# Minibinder variants against PTS sugar transporter subunit IIA

The target is PTS sugar transporter subunit IIA from Pseudomonadota.

Target sequence: MNLDTLISSNAVICNNDIKSKKRALELLAEQLANEANQSTDNPSEEPIDALEIFQLLTEREKLGSTSMGHGVALPHTRTSLTEQAIGAFLKLDNGIDFDSPDDQKTDLIFALMVPEHFTDEHLQILAYLASLFNNANFCKEIRSSNDTDEIYKHLINWQITSQAS

Starting binder sequence: MESVNDILGDEDDDMLLGIFFFKHYTEIYLEALKKIVPDKSDDELLEEFLKILEKNKKEMKKLAKEGNLEEMKKFMKKLYKELKKKRQ

In silico complex, binder last:
């Protein structure tokens, strides 16, 4: 799997001065809505509302934080608002509280919105994202850059099978 | 008890990925359970599901540490089926 089908360069945000989980999810929901609205081929469709996406992400967090630990969170939701899987990525200069199981502040956040009928596909996407962000070298290279284009290239070009082990 | 974190509540870095996926499976099967028992509140269903997980936390910790997603999926599906039978 390659992330270039999930996320565009416009959905990579870095160096944001966000201080809270709520503000991070609001910004990511705006980016997910922007991506979803740009990807539609039918201009007569109603625009997807960022507030609805934010509410869905927030409702998912109530069941237990989507933090993976090690400064990483993967907020996600299944919804009828989209016909394809759409991602957005936020890198923070200063980590925020994300109710992490290891009590570490979160600075790398990949939000995912998938179609409501996804079940196994949703798990496959989450497992792939989790394998990327569980890799210390992957996270280190993202954390070492403040250039959204470099971060985007790193996201889409990293291959688990291309790693020397 | 409020979450999978409380059940597995762990100092080991080895278990963080497993905790993440057990939380994901809890959300999936809680949604499925709500469709079967629509007259129970979300909080009641979550509490019941967490109690079954707590009874099995030794196996959950083993599976989370091994990191085998297919075995974790089979385990959670089995527990969901047991809950489903009790509610029918």
């Amino acid at each position: 799997m390659n992330l270039d089908t999930l996320i565009s360069s416009n959905a990579v945000i870095c160096n944001n001065d966000i201080k809270s989980k709520k503000r991070a999810l609001e910004l990511l929901a705006e980016q997910l809505a922007n991506e979803a609205n740009q990807s539609t081929d039918n201009p007569s469709e109603e625009p997807i509302d960022a507030l609805e996406i934010f509410q869905l992400l927030t409702e998912r967090e109530k069941l237990g934080s989507t933090s993976m630990g090690h400064g990483v969170a993967l907020p996600h939701t299944r919804t009828s608002l989209t016909e394809q899987a759409i991602g957005a990525f936020l890198k923070l200069d200063n980590g925020i509280d994300f109710d992490s199981p290891d009590d570490q502040k979160t600075d790398l956040i990949f939000a995912l919105m998938v179609p409501e009928h996804f079940t196994d596909e949703h798990l496959q996407i989450l497992a792939y994202l989790a394998s990327l962000f569980n890799n210390a070298n992957f996270c280190k290279e993202i954390r070492s850059s403040n250039d959204t284009d470099e971060i985007y290239k790193h996201l889409i070009n990293w291959q688990i099978t291309s790693q020397a082990s | 008890m409020e979450s999978v974190n409380d059940i597995l509540g762990d100092e080991d870095d080895d278990m963080l990925l497993g905790i993440f996926f057990f939380k994901h499976y809890t959300e999936i099967y809680l949604e499925a359970l709500k469709k079967i028992v629509p007259d129970k509140s979300d909080d009641e269903l979550l509490e019941e599901f967490l109690k079954i997980l707590e009874k099995n936390k030794k196996e959950m910790k083993k599976l989370a540490k091994e990191g085998n997603l297919e075995e974790m999926k089979k385990f959670m599906k089995k527990l969901y089926k047991e809950l489903k039978k009790k509610r029918q």

All structures and binding outcomes described here come from computation, and none has been measured.

## Helix 2 and the neighboring helix 1

The first trial makes the binder edit K23N, which is predicted to improve binding greatly. In helix 2, Lys23 lies against target Gly64 and hydrogen-bonds to the backbone of target Ser65, while Asn23 keeps only the glycine contact. Since the gain comes despite a lost hydrogen bond, a compact, neutral side chain may simply fit this loop better. This variant becomes the template, the best design so far, on which further edits are made.

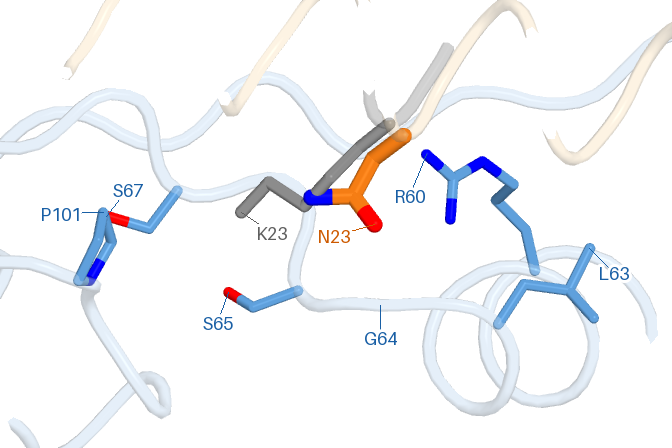
K23N beside target Gly64 and Ser65, with the old side chain gray, the new one orange and target residues blue. Throughout, dashed lines are the polar contacts of just the one model drawn; the text goes by what most predictions agree on, which may be fewer bonds.

In helix 1, N5L is predicted to be tolerated without benefit, so the template stands. Asn5 grazes target Ser65, Asp99 and Pro101, whereas leucine settles against Pro101. Elsewhere, binder Glu31 loses its salt bridge to target Arg78, which may offset the closer packing.

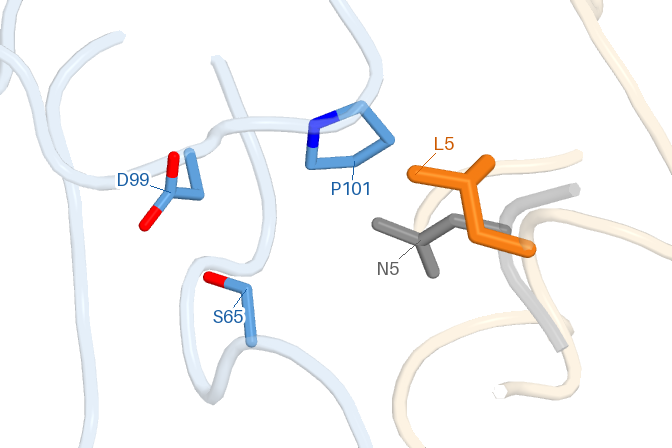
N5L near target Ser65, Asp99 and Pro101.

Back in helix 2, L17Y is expected neither to help nor to hurt, and is not kept. Leu17 touches target Asn134, and tyrosine meets target Ala130 instead, apparently an even trade.

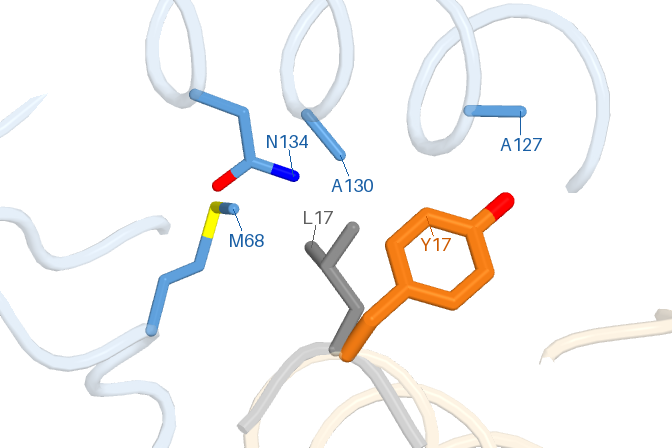
L17Y with target Met68, Ala127, Ala130 and Asn134.

At the same position, L17R is predicted to impair binding severely. Arginine gives up target Asn134 and finds no lasting partner. With leucine and tyrosine performing alike, the site seems to accept different shapes of hydrophobic surface more readily than a flexible, charged side chain.

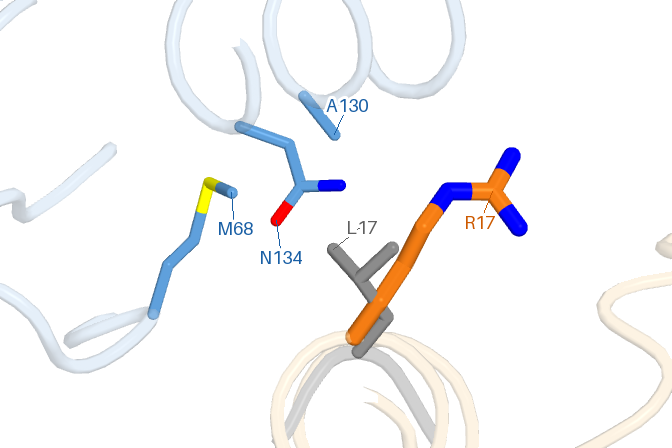
L17R with target Met68, Ala130 and Asn134.

F21Y is predicted to destabilize the complex markedly. Binder Phe21 rests on a target helix at Leu123, Leu126, Ala127 and Ala130, and tyrosine retains only Leu123 and Ala127. Binder Leu17 and Phe20 also part from target Asn134 and His76, respectively. This nonpolar patch offers a hydroxyl little to bond with, so the ring probably shifts and disturbs its neighbors.

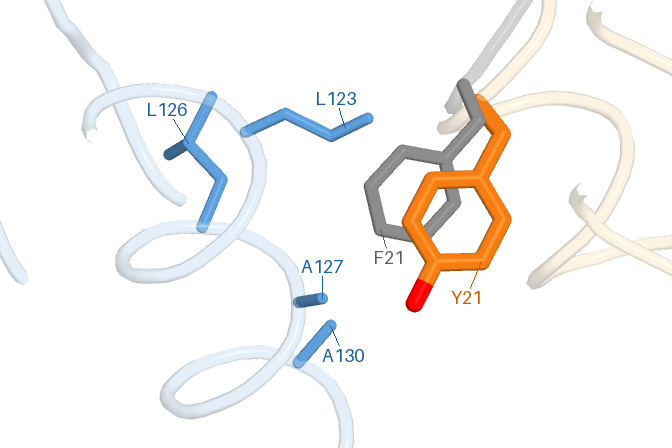
F21Y against target Leu123, Leu126, Ala127 and Ala130.

## The target loops along helix 2

The next trial, I19V, is expected to hurt considerably. Binder Ile19 reaches target Pro101, but valine, one carbon smaller, makes no consistent contact. That extra reach appears to matter at this loop.

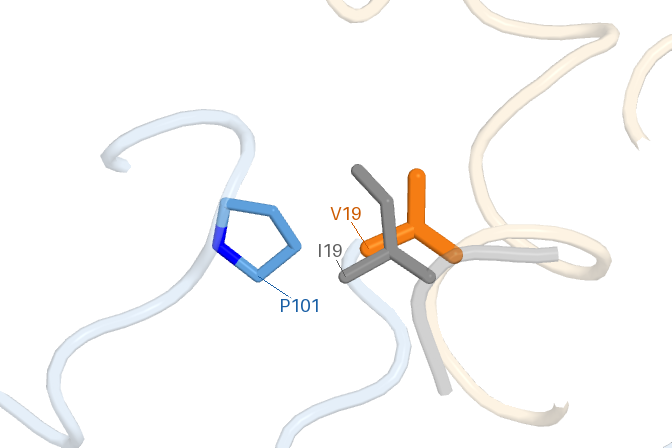
I19V opposite target Pro101.

D13H is predicted to diminish binding sharply. Binder Asp13 sits against target His70, whereas histidine contacts target Asp102 instead. A carboxylate can accept a hydrogen bond from a histidine ring, so the edit plausibly removes a well-matched polar pair.

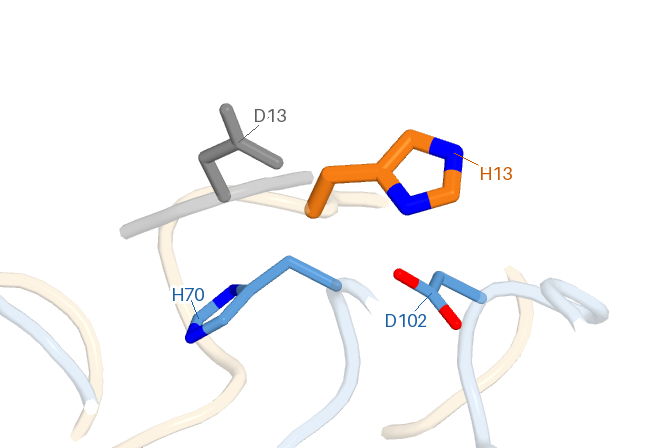
D13H with target His70 and Asp102.

Farther along helix 2, E31Y is predicted to leave binding about the same and is not carried forward. The salt bridge from Glu31 to target Arg78 gives way to a hydrogen bond from tyrosine to target Glu116. Binder Glu27 also loses its salt bridge to target Arg60, which suggests that neither ion pair is indispensable.

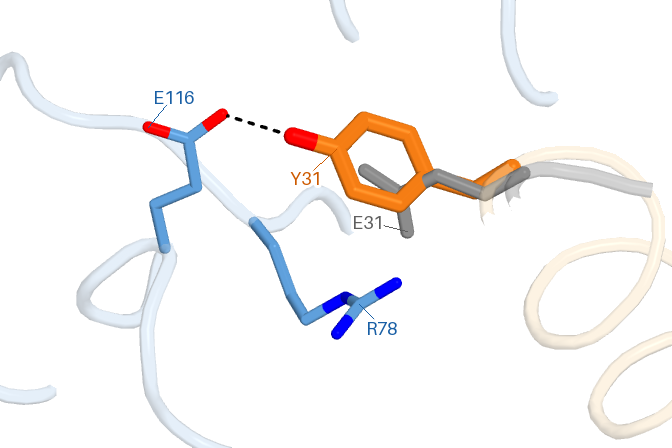
E31Y with target Arg78 and Glu116.

L16W is predicted to be highly damaging. Binder Leu16 nestles among target His70, Pro101 and Asp102, but with tryptophan the binder cannot be placed reliably. The indole may be too large for the space between these loops, though there is no dependable structure to show it.

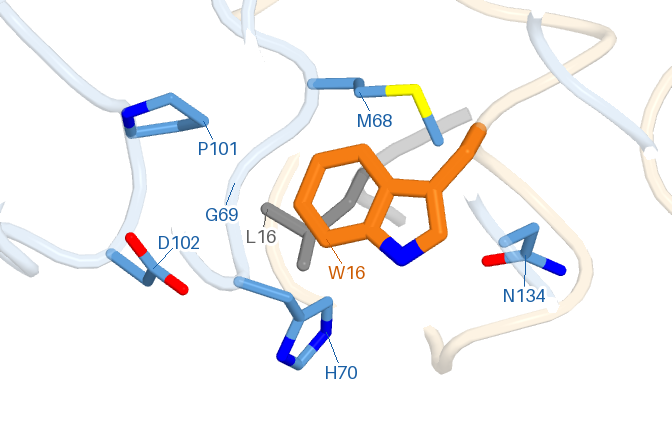
L16W amid target Met68, His70, Pro101 and Asp102.

Returning to helix 1, N5D is predicted to impair binding. Aspartate keeps only glancing contact with target Asp99 and Pro101 and no longer brushes Ser65. The bridge from binder Glu27 to target Arg60 also goes, but that loss is harmless in the E31Y variant. Because neutral asparagine and leucine both serve here, repulsion from target Asp99 is a likelier cause.

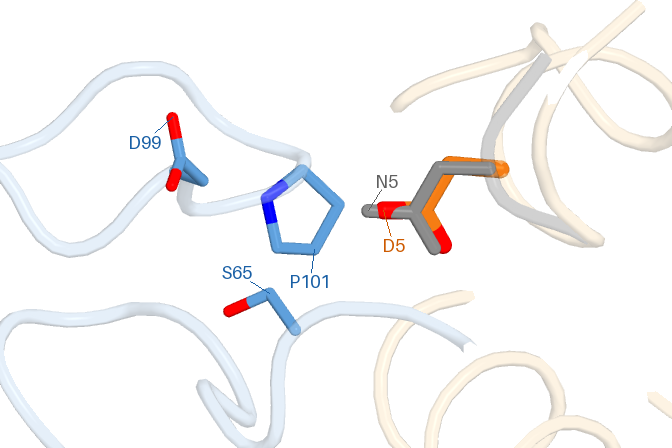
N5D near target Ser65, Asp99 and Pro101.

N23Y is predicted to destabilize the complex severely. The template's Asn23 lies against target Gly64, while the tyrosine variant has no well-defined bound arrangement. A glycine lets a partner approach the backbone closely, which may leave no room for a ring.

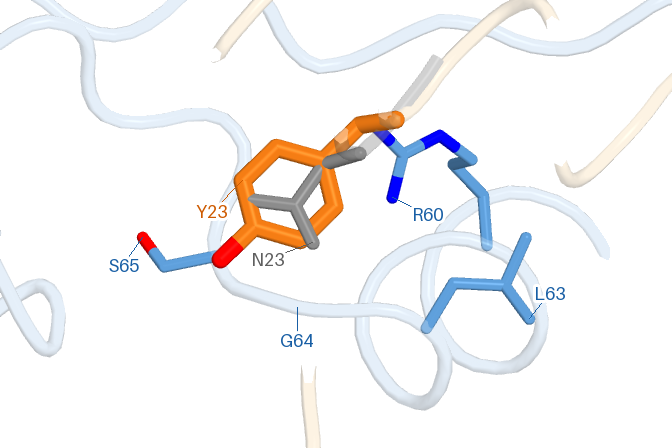
N23Y beside target Arg60, Leu63, Gly64 and Ser65.

The following trial, N23W, is expected to hurt greatly as well. The fit of Asn23 against target Gly64 again gives way to an uncertain placement of the binder. Lysine, tyrosine and tryptophan all fall well behind asparagine, consistent with a size limit, and the template keeps Asn23.

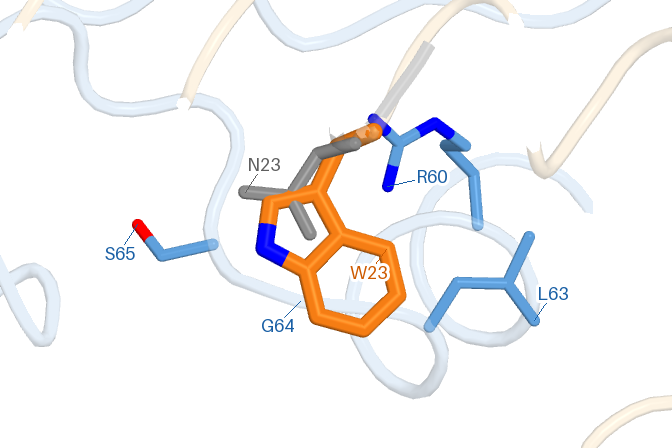
N23W beside target Arg60, Leu63, Gly64 and Ser65.

## The surface around target His76 and Leu123

H24E is predicted to diminish binding. Binder His24 leans on target His122 and Leu126. Glutamate forms a salt bridge with target Arg60, hydrogen-bonds to His76 and touches Leu123 and Leu126, and binder Ile28 also reaches Leu123. However, binder Asn23 and Glu27 lose their packing against target Gly64 and Arg60, respectively. The new interactions may not repay those losses and the cost of partly burying a charge.

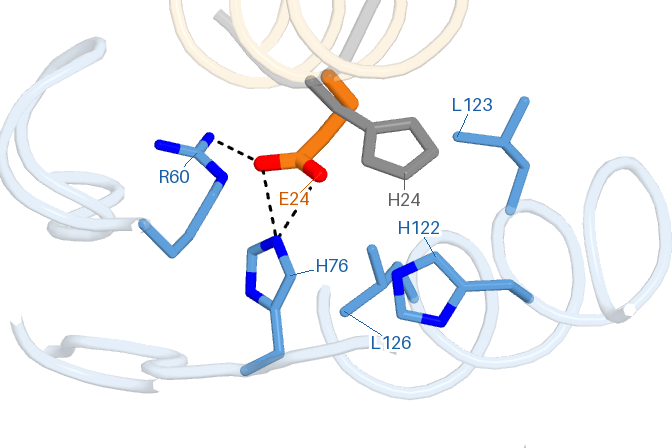
H24E among target Arg60, His76, His122, Leu123 and Leu126.

Next door, Y25F is predicted to boost binding, and it joins the template. Both rings contact target Leu123, so the contacts alone do not explain the gain. Removing the hydroxyl may make the ring easier to bury beside a leucine.

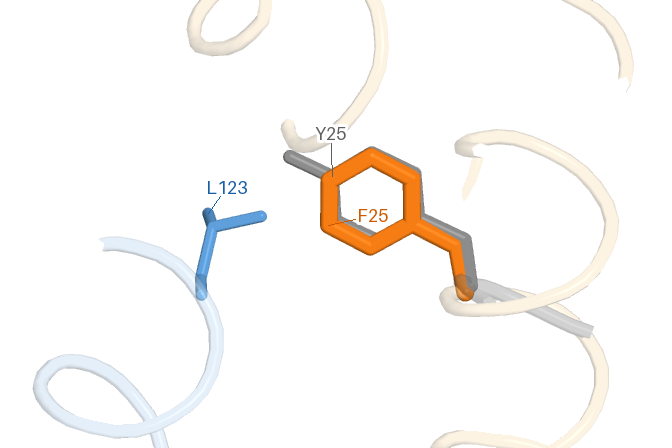
Y25F next to target Leu123.

On this template, F20I is predicted to be very damaging. Binder Phe20 spans target Thr66, Met68, Leu74, His76 and Leu126, whereas the isoleucine variant yields no trustworthy model of the complex. A shorter, branched side chain probably cannot fill the space the flat ring occupies, even though it is also hydrophobic.

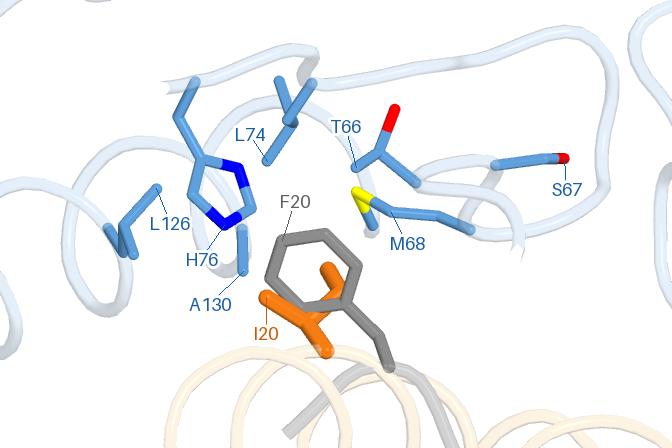
F20I surrounded by target Thr66, Met68, Leu74, His76 and Leu126.

## Target Arg60, Arg78 and the adjoining surface

E27A is predicted to stabilize the complex and is carried forward. Alanine gives up the salt bridge from Glu27 to target Arg60 but still touches Arg60 and Leu63. The backbone of binder Asn23 now hydrogen-bonds to that arginine, binder Asn5 bonds to the backbone of target Asp99, and binder Ile19 regains contact with target Pro101. Binder Phe20 loses target Leu126. A small residue that favors helices may let the binder seat better, outweighing the lost ion pair.

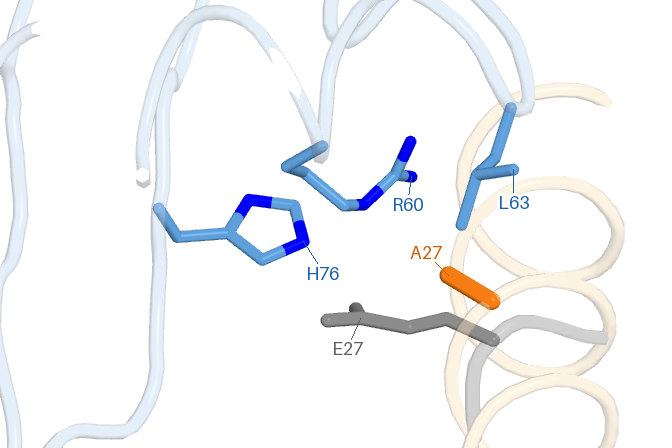
E27A with target Arg60, Leu63 and His76.

The next trial combines H24Y, I28E, D42K and R87V, and the set is predicted to be advantageous. All four edits enter the template. Binder Tyr24 loses the hydrogen bond that His24 makes to target His76 in the preceding template, but adds target Leu123 to its contacts with His122 and Leu126. Where binder Ile28 only skims target Arg78, Glu28 forms a salt bridge. In helix 3, Lys42 reaches target Leu63, whereas Asp42 has no regular partner. Position 87 in helix 4 makes no sustained contact with either side chain.

Nearby, binder Lys35 gains a salt bridge to target Glu116. Binder Glu31 loses both its bridge to target Arg78 and its unfavorable closeness to Glu116, and binder Leu30 leaves target Leu63. Better charge pairing and broader aromatic packing could each contribute, but no edit can be credited individually.

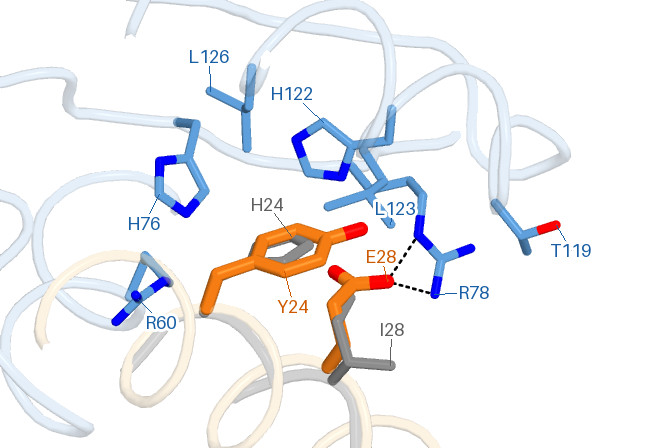
H24Y and I28E with target Arg78, His122, Leu123 and Leu126.

F25M is predicted to be tolerated, with no clear gain, so the template retains Phe25. Methionine loses the ring's contact with target Leu123, while binder Lys73 picks up that leucine and binder Tyr24 meets target His76. These neighbors may compensate for the loss.

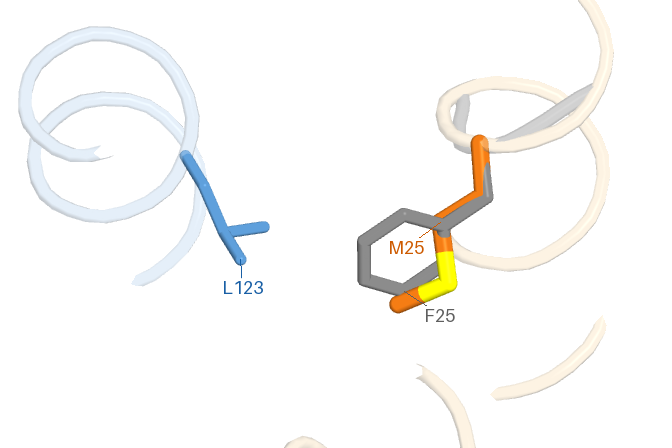
F25M next to target Leu123.

## The interface as a whole

The best design carries K23N, H24Y, Y25F, E27A, I28E, D42K and R87V. Together these edits are predicted to improve binding greatly over the start, and the interface is modelled with confidence.

Final binder sequence: MESVNDILGDEDDDMLLGIFFFNYFTAEYLEALKKIVPDKSKDELLEEFLKILEKNKKEMKKLAKEGNLEEMKKFMKKLYKELKKKVQ

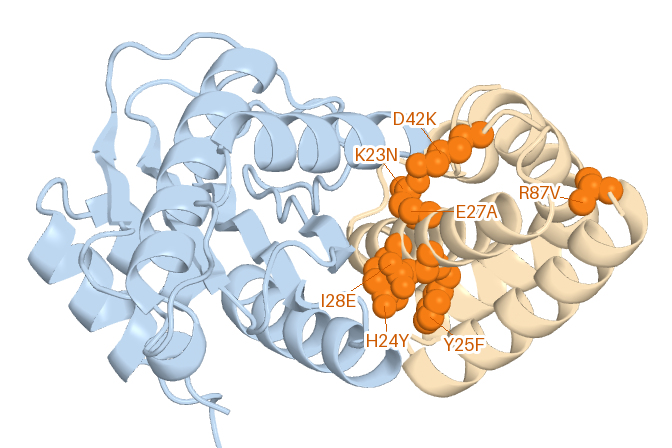
The final complex, with the target pale blue, the binder pale orange and side chains that differ from the start as orange spheres.

The predictions favor a binder whose helix 2 presents a closely fitted hydrophobic face. Its Phe20 covers target Thr66, Met68, Leu74 and His76, and its Phe21 lies along the target helix from Leu123 to Ala130. Binder Leu16 and Ile19 supply aliphatic contacts at target Pro101. There is more latitude at binder position 17, which accepts leucine or tyrosine, and at position 25, where phenylalanine does better than tyrosine and methionine does about as well as phenylalanine.

Around that face, the models prefer binder Asp13 beside target His70, a compact Asn23 at target Gly64, and a small Ala27 against target Arg60 and Leu63. Binder position 5 does best with a neutral residue. Binder Tyr24, Glu28 paired with target Arg78, and Lys42 against target Leu63 are supported only as part of a combined change, which also pairs binder Lys35 with target Glu116.

On the binder, the predictions argue against large rings at 16 and 23, shorter side chains at 19 and 20, a hydroxyl on the ring at 21, histidine at 13, arginine at 17, and acidic residues at 5 and 24. Across these variants, shape and fit are better guides to predicted binding than the addition of a salt bridge or hydrogen bond.